# Reshaping a Helical Minibinder Against a Bacterial Outer Membrane Beta-Barrel

The target is an outer membrane protein beta-barrel domain-containing protein from a candidate division KSB1 bacterium; the sequence shown may be one domain of it. Proteins of this family fold as a closed barrel of beta strands.

Target sequence: MKNCRRMTAVLCALVLLTLANWPRAAHAQERQIRRTWGVSTYLQTAPINLVIPIWVTQQVVLAPLVNFNYLENSATTIGGGVALRIYPVMERVAPYWGVRAQAATVIPSGGGGSATGYAAAIYFGGEFFINPKFSLGVEPGVTVTLPPYSGPINVTTATVMVATVHF

The site lies mostly on strands, with a few loop residues at its edge. Much of it is greasy: F124, F128, F134, L136, V138 and M161 offer hydrophobic side chains, while G125, G126 and G137 leave stretches with no side chain at all. Polar features are sparser and include E91, Q44, N131 and T41.

The binder is a minibinder of 80 residues, built from four helices.

Starting design: GKLARAQRNFKKGMKKLANKVNSKKEAKLGELLAQSTSLEDFKKKVREEGYDDDAAEEFLQDFQELVDKVADDFKRELAQ

Predicted structure:
């Protein structure tokens, strides 16, 4: 239990520190017309998914993510993770590939015990930059899920639309 | 391999879509989609900008076709 509390606290602190300091880092490259970070959503998902892509280099993105889903009289699901995205070529139509790891905790409304599931994914995608500030993407992927409550491991495929605003 | 072929076909599909986004109207619609949190939000934003009721659906048709093709190609390559 102590390690879970520490890991949660560290992740929250890192997210808050990153968000609080992000604008200062972006201003360090005032003469560049490059994206340093953005906000992405997956357009065809019912749960809210917020992804913050951060360009560590021109070709490498590290992206913390959070998700939240509330179903009245059923459960609340809160989760987070991190994604890595590699762009071999950065063009107006930019292909990429990546991996993602995430964890999510299900909290039943009816007084049952909470449980945490985990997922890892490999994905490919393409991003179309309408202009420097806006892009659209399509991202097929394979996800291995370790569900909560000791459910069976499953492997699924999905392809989603991704919409991103870049700063 | 087969994965590399799927990636090349995907890139070709994205380039075809990018070429269709040439006019000021289509570029604006793309910007609205990028700012949207859902497809319903996109349709609402398009109406608020004064475009006709079918503009959002027409723009999404090519994008949705690409998504569907990529999903099908990906599933076929994994099944082999």
């Amino acid at each position: 239990m102590k390690n879970c509390r520490r890991m949660t606290a560290v992740l929250c602190a890192l997210v808050l520190l990153t968000l609080a300091n992000w604008p200062r880092a972006a201003h360090a490259q005032e003469r560049q017309i490059r994206r340093t970070w953005g906000v992405s959503t997956y357009l065809q998902t019912a749960p809210i998914n917020l992804v913050i892509p951060i360009w560590v280099t021109q070709q490498v993105v590290l992206a913390p993510l959070v998700n939240f889903n509330y179903l009245e009289n059923s459960a609340t699901t809160i989760g987070g993770g991190v994604a890595l995205r590699i762009y071999p070529v950065m063009e107006r139509v930019a292909p990429y590939w990546g991996v993602r790891a995430q964890a999510a905790t299900v909290i039943p409304s009816g007084g049952g015990g909470s449980a945490t599931g985990y997922a890892a994914a490999i994905y490919f995608g393409g991003e179309f930059f309408i202009n420097p500030k806006f892009s659209l993407g399509v991202e097929p992927g394979v996800t291995v899920t370790l569900p909560p409550y000791s459910g069976p491991i499953n492997v699924t495929t999905a392809t989603v639309m991704v919409a991103t605003v870049h700063f | 391999g087969k994965l590399a072929r799927a990636q090349r076909n995907f890139k070709k599909g994205m380039k075809k879509l990018a070429n269709k986004v040439n006019s000021k109207k289509e570029a604006k619609l793309g910007e609205l989609l990028a700012q949207s949190t859902s497809l319903e939000d996109f349709k609402k934003k398009v109406r608020e900008e004064g475009y006709d009721d079918d503009a959002a659906e027409e723009f999404l048709q090519d994008f949705q076709e690409l998504v569907d093709k990529v999903a099908d190609d990906f599933k076929r390559e994994l099944a082999q």

Helices 1, 2 and 4 supply most of its contacts. In helix 1, F10 lies against F124, G125, G126 and V138, and K11 forms a salt bridge with E91. In helix 2, E31 hydrogen-bonds to N131, and L33 sits against L43 and L136. In helix 4, F63, V67, V70 and F74 cover a greasy stretch around V138 and P140.

Structures and binding outcomes alike are predictions computed from models of the two proteins together, not measurements, and whether any of these designs really binds is unknown. Each step below is compared with the best design so far.

## Step 1: T37L

The replacement is T37L, in the loop between helices 2 and 3. T37 makes only light contact with the target's T41 and L43.

All told, the T37L variant is predicted to bind the target more strongly, and L37 is carried forward. The new side chain touches the same two residues, just as lightly. Leucine is greasier than threonine, which may suit the neighborhood of L43, though contacts this slight explain little.

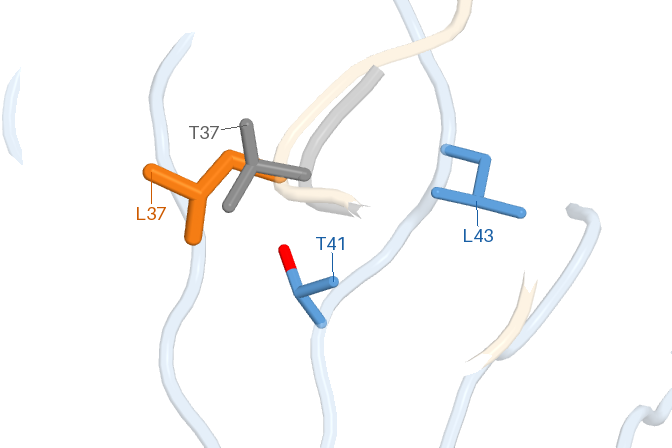
T37L in close-up, with the old side chain in gray, the new one in orange and target residues T41 and L43 in blue. Only one of the repeated predictions is pictured each time, with dashes for its possible hydrogen bonds; only those that persist from model to model count as bonds in the text.

## Step 2: G30K

The replacement is G30K, in helix 2. G30 has no side chain, and it only grazes the target's I130 and L136.

In silico, the G30K variant's affinity declines sharply relative to the best design so far, so G30 stays. The model finds no trustworthy placement for the variant, which leaves no new contacts to read. A likely reason is size: a long side chain now needs room where there was none before.

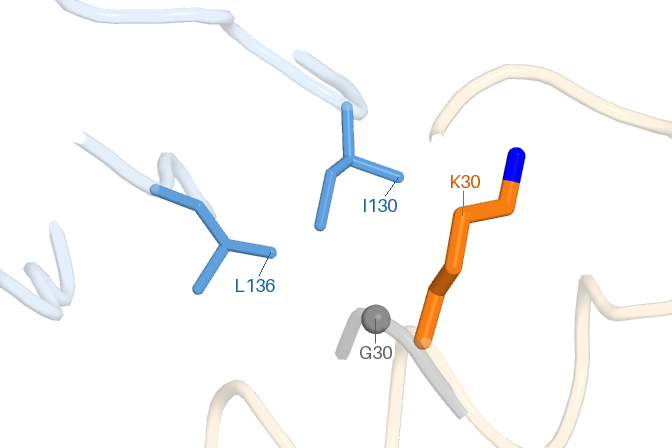
G30K laid onto the earlier design's pose, near target residues I130 and L136.

## Step 3: F10W/L33W

Two replacements arrive together, F10W in helix 1 and L33W in helix 2. F10 rests on the target's F124, G125, G126 and V138, while L33 sits against L43 and L136.

Following F10W/L33W, the complex with the target is predicted to be far less stable, and both original residues are kept. No reliable pose emerges. Tryptophan is bulkier than either residue it replaces, so crowding is a reasonable suspicion, but the pair cannot show which position is responsible.

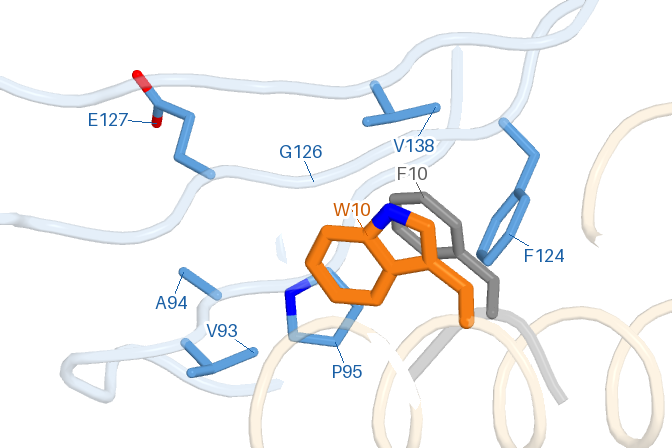
F10W in close-up, near target residues F124, G126 and V138.

## Step 4: A34V/Q35F

The replacements are A34V and Q35F, neighbors in helix 2. Both A34 and Q35 lie against the target's F134.

All told, the A34V/Q35F variant is predicted to bind the target much more weakly, and neither replacement is kept. Once more the binder has no dependable position in the model. Both new side chains are larger and greasier than the old ones. A greasy partner such as F134 might seem to welcome them, so the added bulk is the likelier problem, though the two effects stay entangled.

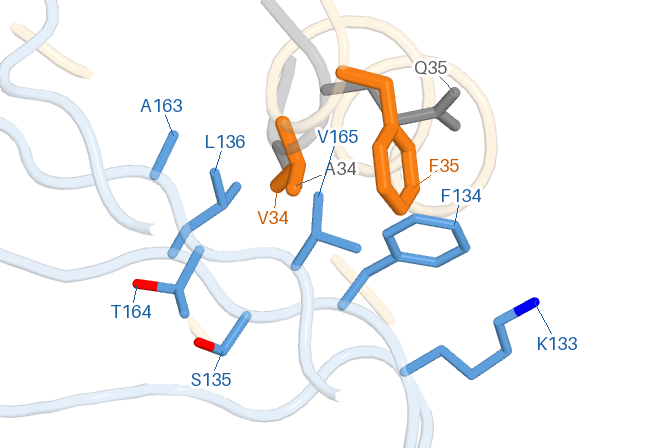
A34V and Q35F laid onto the earlier design's pose, near target residues F134 and V165.

## Step 5: Q35E

Q35E changes one of those helix 2 positions alone. Q35, which is neutral and polar, lies against F134 of the target.

In silico, the Q35E variant's affinity drops relative to the best design so far, and Q35 remains. E35 still rests on F134, so the listed contact does not separate the two. What differs is charge: glutamate is nearly the same size as glutamine but carries a negative charge, which probably gains nothing beside a greasy ring.

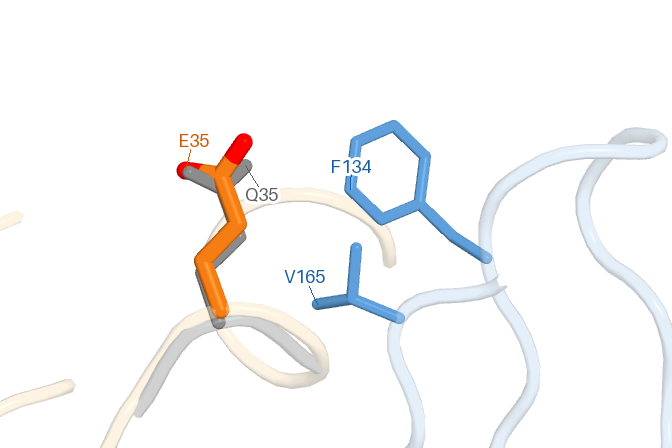
Q35E in close-up, near target residues F134 and V165.

## Step 6: K15E

The replacement is K15E, in helix 1, which turns a positive charge into a negative one. K15 lies along the target's V93.

Following K15E, the complex with the target is predicted to be about equally stable, and K15 stays in the design. E15 also lies along V93. Since V93 is uncharged and is the only partner seen for either residue, the sign of the charge probably matters little here.

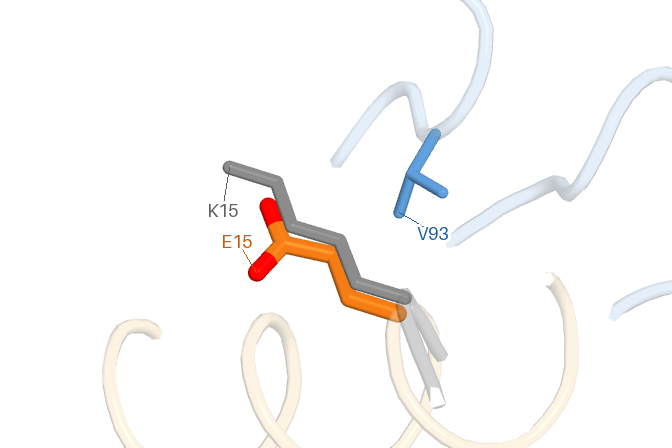
K15E in close-up, near target residue V93.

## Step 7: V67L/L78T

Two replacements in helix 4 are made together, V67L and L78T. V67 sits against the target's V138 and M161, while L78, near the end of the helix, touches V142 and T157 only lightly.

All told, the V67L/L78T variant is predicted to bind the target far more weakly, and both positions keep their original residues. The model offers no pose worth interpreting. V67L adds bulk beside V138, and L78T gives up greasy surface. Either could contribute, and this step cannot divide the blame.

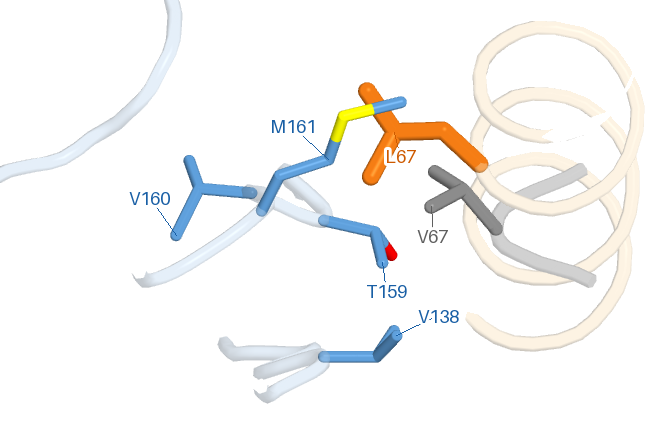
V67L laid onto the earlier design's pose, near target residues V138, T159 and M161.

## Step 8: G30F

The replacement is G30F, at the helix 2 glycine that lightly meets I130 and L136 of the target.

In silico, the G30F variant's affinity falls far below that of the best design so far, and the glycine stays. Here too the placement is unreliable. Phenylalanine is greasy and lysine is charged, yet both fare badly at this position. What they share is size, which supports the idea that there is little room for a large side chain.

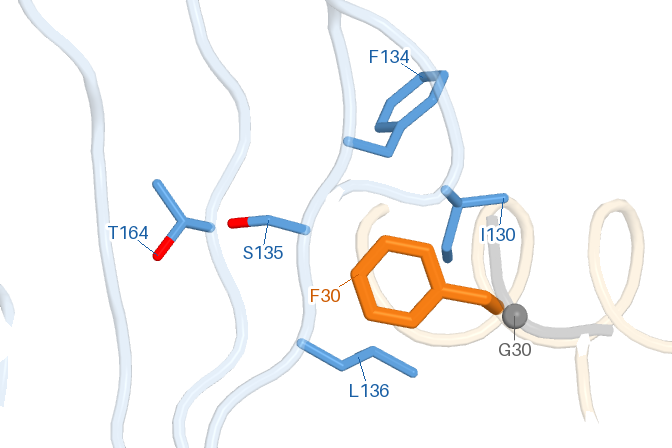
G30F laid onto the earlier design's pose, near target residues I130, F134 and L136.

## Step 9: F10M

The replacement is F10M, in helix 1. F10 covers the target's F124, G125, G126 and V138.

Following F10M, the complex with the target is predicted to be far more stable, and M10 joins the best design so far. M10 keeps F124, G125 and G126 but gives up V138. Nearby, the side chain of Q7 now hydrogen-bonds to the backbone of Y96, and M14 reaches G137. Methionine is greasy like phenylalanine but slimmer and more flexible, so it may let helix 1 settle better against the glycines.

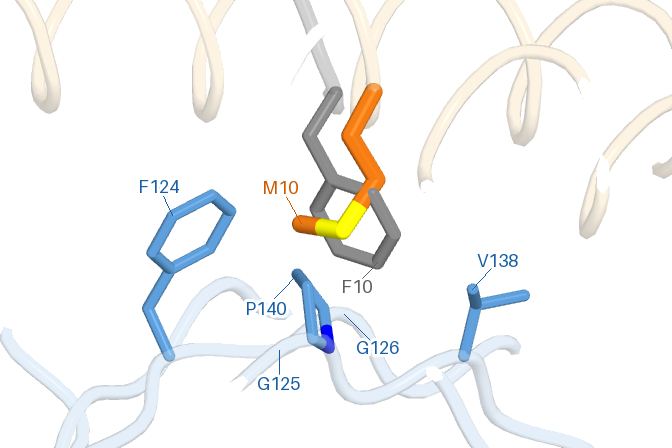
F10M in close-up, near target residues F124, G125, G126 and V138.

## Step 10: L33F

The replacement is L33F, in helix 2. L33 fits against the target's L43 and L136.

All told, the L33F variant is predicted to bind the target much more weakly, and L33 is retained. F33 holds on to L136 and reaches A163 but loses L43. The binder's L39 also lets go of L43, and F59 lets go of L136, while V21 gains I130. The wider aromatic ring probably displaces its surroundings, at a cost that the new contacts do not repay.

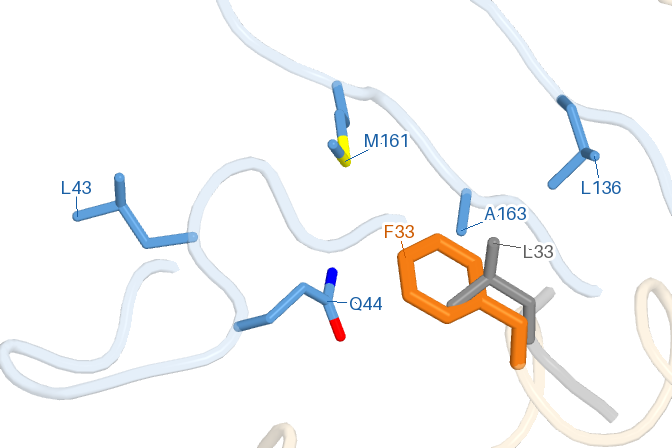
L33F in close-up, near target residues L43, L136 and A163.

## Step 11: V21M

The replacement is V21M, in the loop between helices 1 and 2. V21 rests on the target's F128.

In silico, the V21M variant's affinity is on par with that of the best design so far, and V21 stays. M21 keeps F128 and adds I130 and L136, as a longer greasy side chain can. Meanwhile F59 of the binder loses L136, so the gain and the loss may roughly cancel.

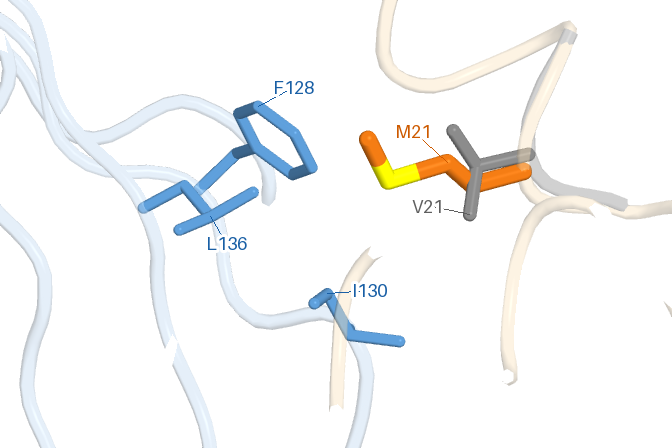
V21M in close-up, near target residues F128, I130 and L136.

## Step 12: Q35T

The replacement is Q35T, in helix 2. In the current design Q35 lies against both F134 and V165 of the target.

Following Q35T, the complex with the target is predicted to be less stable, and Q35 remains. T35 keeps F134 but no longer meets V165, and in helix 1 M14 loses G137 and V138. Threonine is shorter than glutamine, which probably explains the lost reach to V165. The changes at M14 are harder to account for.

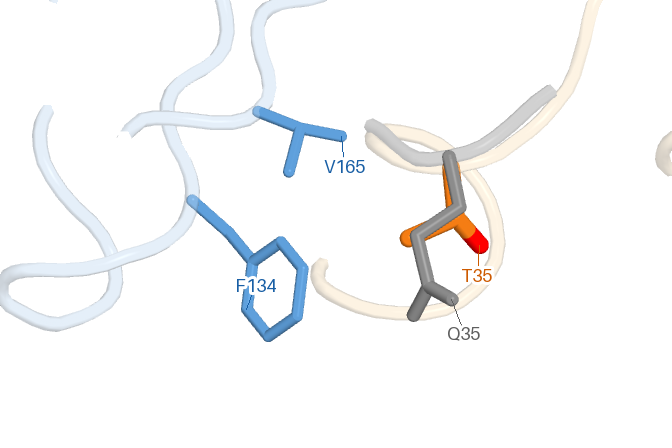
Q35T in close-up, near target residues F134 and V165.

## Step 13: A27I/L39I

The replacements are A27I in helix 2 and L39I in helix 3. A27 just meets the target's I130, and L39 sits against L43.

All told, the A27I/L39I variant is predicted to bind the target more strongly, and both isoleucines are carried forward. I27 still makes only slight contact with I130, while I39 moves from L43 to Q44. These shifts do not clearly explain the improvement, and the credit cannot be assigned to either replacement alone.

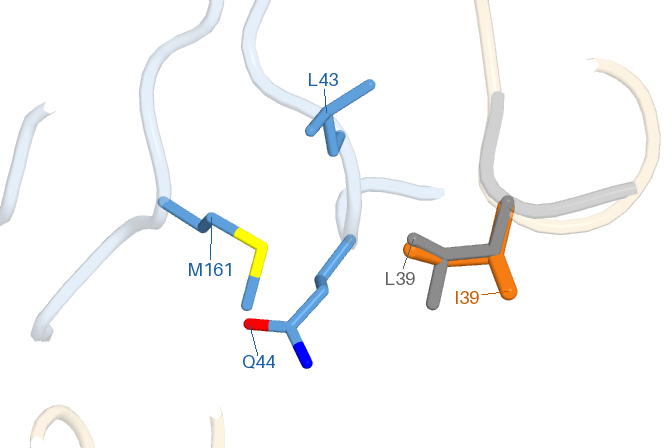
L39I in close-up, near target residues L43, Q44 and M161.

## Step 14: L37I

The replacement is L37I, in the loop between helices 2 and 3. L37 lightly touches T41, L43 and L50 of the target.

In silico, the L37I variant's affinity is about level with that of the best design so far, and L37 stays. I37 loses its light touch on L50, while the backbone of the binder's S36 gains a hydrogen bond to T41. Leucine and isoleucine are equally greasy and alike in size, so a small difference is unsurprising.

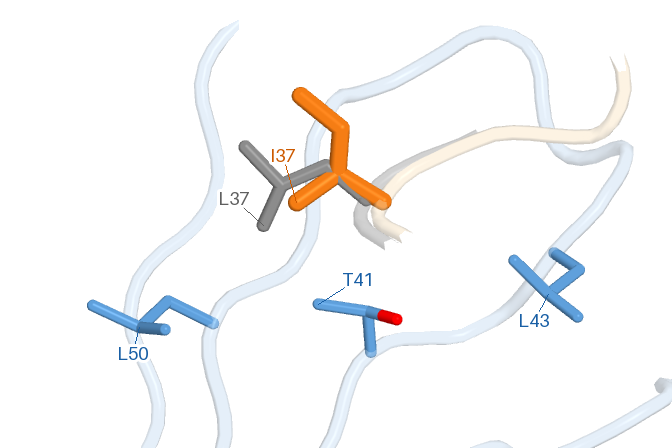
L37I in close-up, near target residues T41, L43 and L50.

## Step 15: A6H

The replacement is A6H, near the start of helix 1. A6 is a small residue resting on the target's F124.

Following A6H, the complex with the target is predicted to be about as stable as before, and A6 is kept. The side chain of H6 hydrogen-bonds to the backbone of F124 and lies against P140. In exchange, M10 loses F124, M14 loses G137 and F74 loses T157. The new polar contact probably does no more than offset those greasy losses.

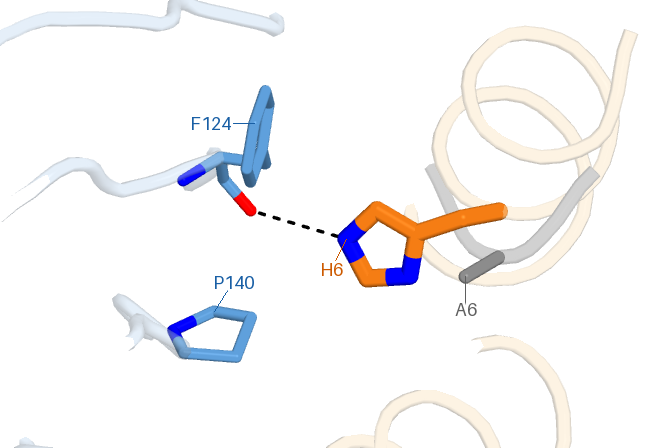
A6H in close-up, near target residues F124 and P140.

## Step 16: M10F

The replacement is M10F, which returns phenylalanine to helix 1 in the current design. M10 covers the target's F124, G125 and G126.

All told, the M10F variant is predicted to bind the target far more weakly, and M10 stays. F10 keeps those three residues and regains V138, yet A6 loses F124, Q7 loses its hydrogen bond to the backbone of Y96, and K11 loses its salt bridge with E91. The bulkier, stiffer ring probably disturbs the neighboring contacts of helix 1, in keeping with the earlier exchange at this position.

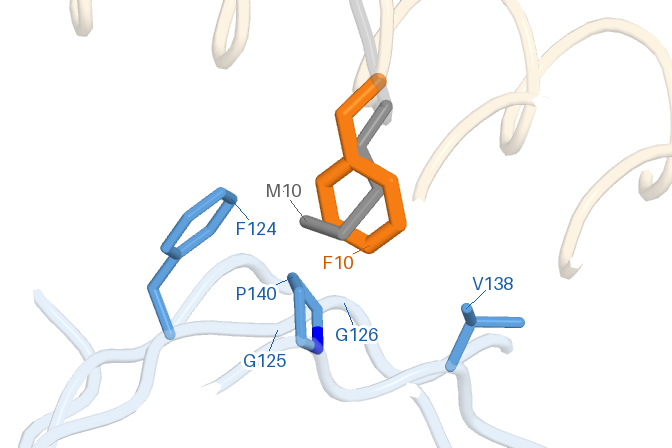
M10F in close-up, near target residues F124, G125, G126 and V138.

## Step 17: V21F/L66W

The replacements are V21F, in the loop after helix 1, and L66W, in helix 4. V21 rests on the target's F128, and L66 on V138.

In silico, the V21F/L66W variant's affinity falls steeply relative to the best design so far, and neither replacement is kept. Both new side chains hold their old partners, and M10 gains P140. However, Q7 loses its hydrogen bond to the backbone of Y96, M14 loses G137 and F59 loses L136. Two large aromatic residues may push the helices out of place, but their separate effects remain unknown.

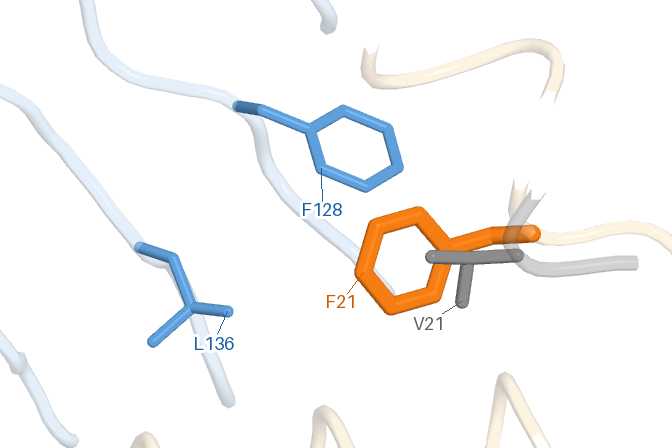
V21F in close-up, near target residues F128 and L136.

## The Final Design

The overall best is the design reached with A27I/L39I, which also carries T37L and F10M. It is predicted to bind far more strongly than the starting design.

Final design: GKLARAQRNMKKGMKKLANKVNSKKEIKLGELLAQSLSIEDFKKKVREEGYDDDAAEEFLQDFQELVDKVADDFKRELAQ

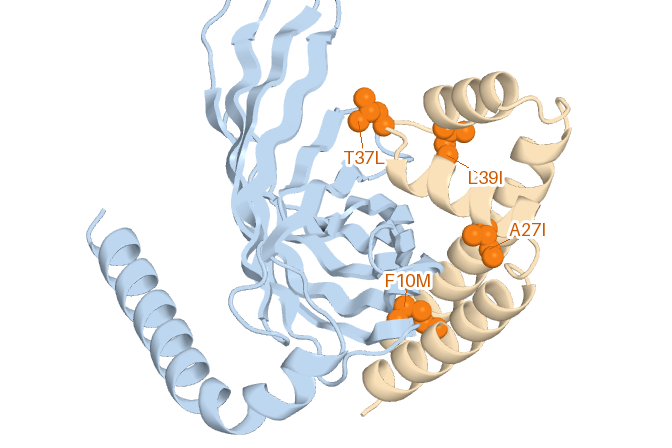
The whole final complex, with the target in pale blue, the binder in pale orange and the side chains that differ from the start as orange spheres.

## What This Target Wants from a Binder

The predictions favor a greasy, closely fitted surface with a few polar contacts at its edges. Position 10 is the clearest case: against F124, G125 and G126, flexible methionine is favored over phenylalanine in both directions of the exchange. Position 33 favors leucine between L43 and L136, since phenylalanine there is costly even by itself. Position 30 favors glycine, as both large replacements fail in the models.

Position 35 favors glutamine, which is neutral and long enough to meet both F134 and V165; glutamate and threonine each do worse. Position 37 favors a greasy residue, with leucine and isoleucine about equal. Positions 6, 15 and 21 tolerate the single replacements tried there. Isoleucine at 27 and 39 is favored only as a pair.

Several contacts look useful but are never tested directly: K11 with E91, E31 with N131, Q64 with Q44, and F63, V70 and F74 along the greasy strands. Keeping them is the cautious choice.

What to avoid is mainly bulk in tight places, above all large aromatic residues at 10 and 33 and any large side chain at 30. The paired replacements at 34 and 35, 67 and 78, and 21 and 66 also fare badly, but which member of each pair does the harm remains open. A new contact is no guarantee of a gain either, because its neighbors may lose theirs.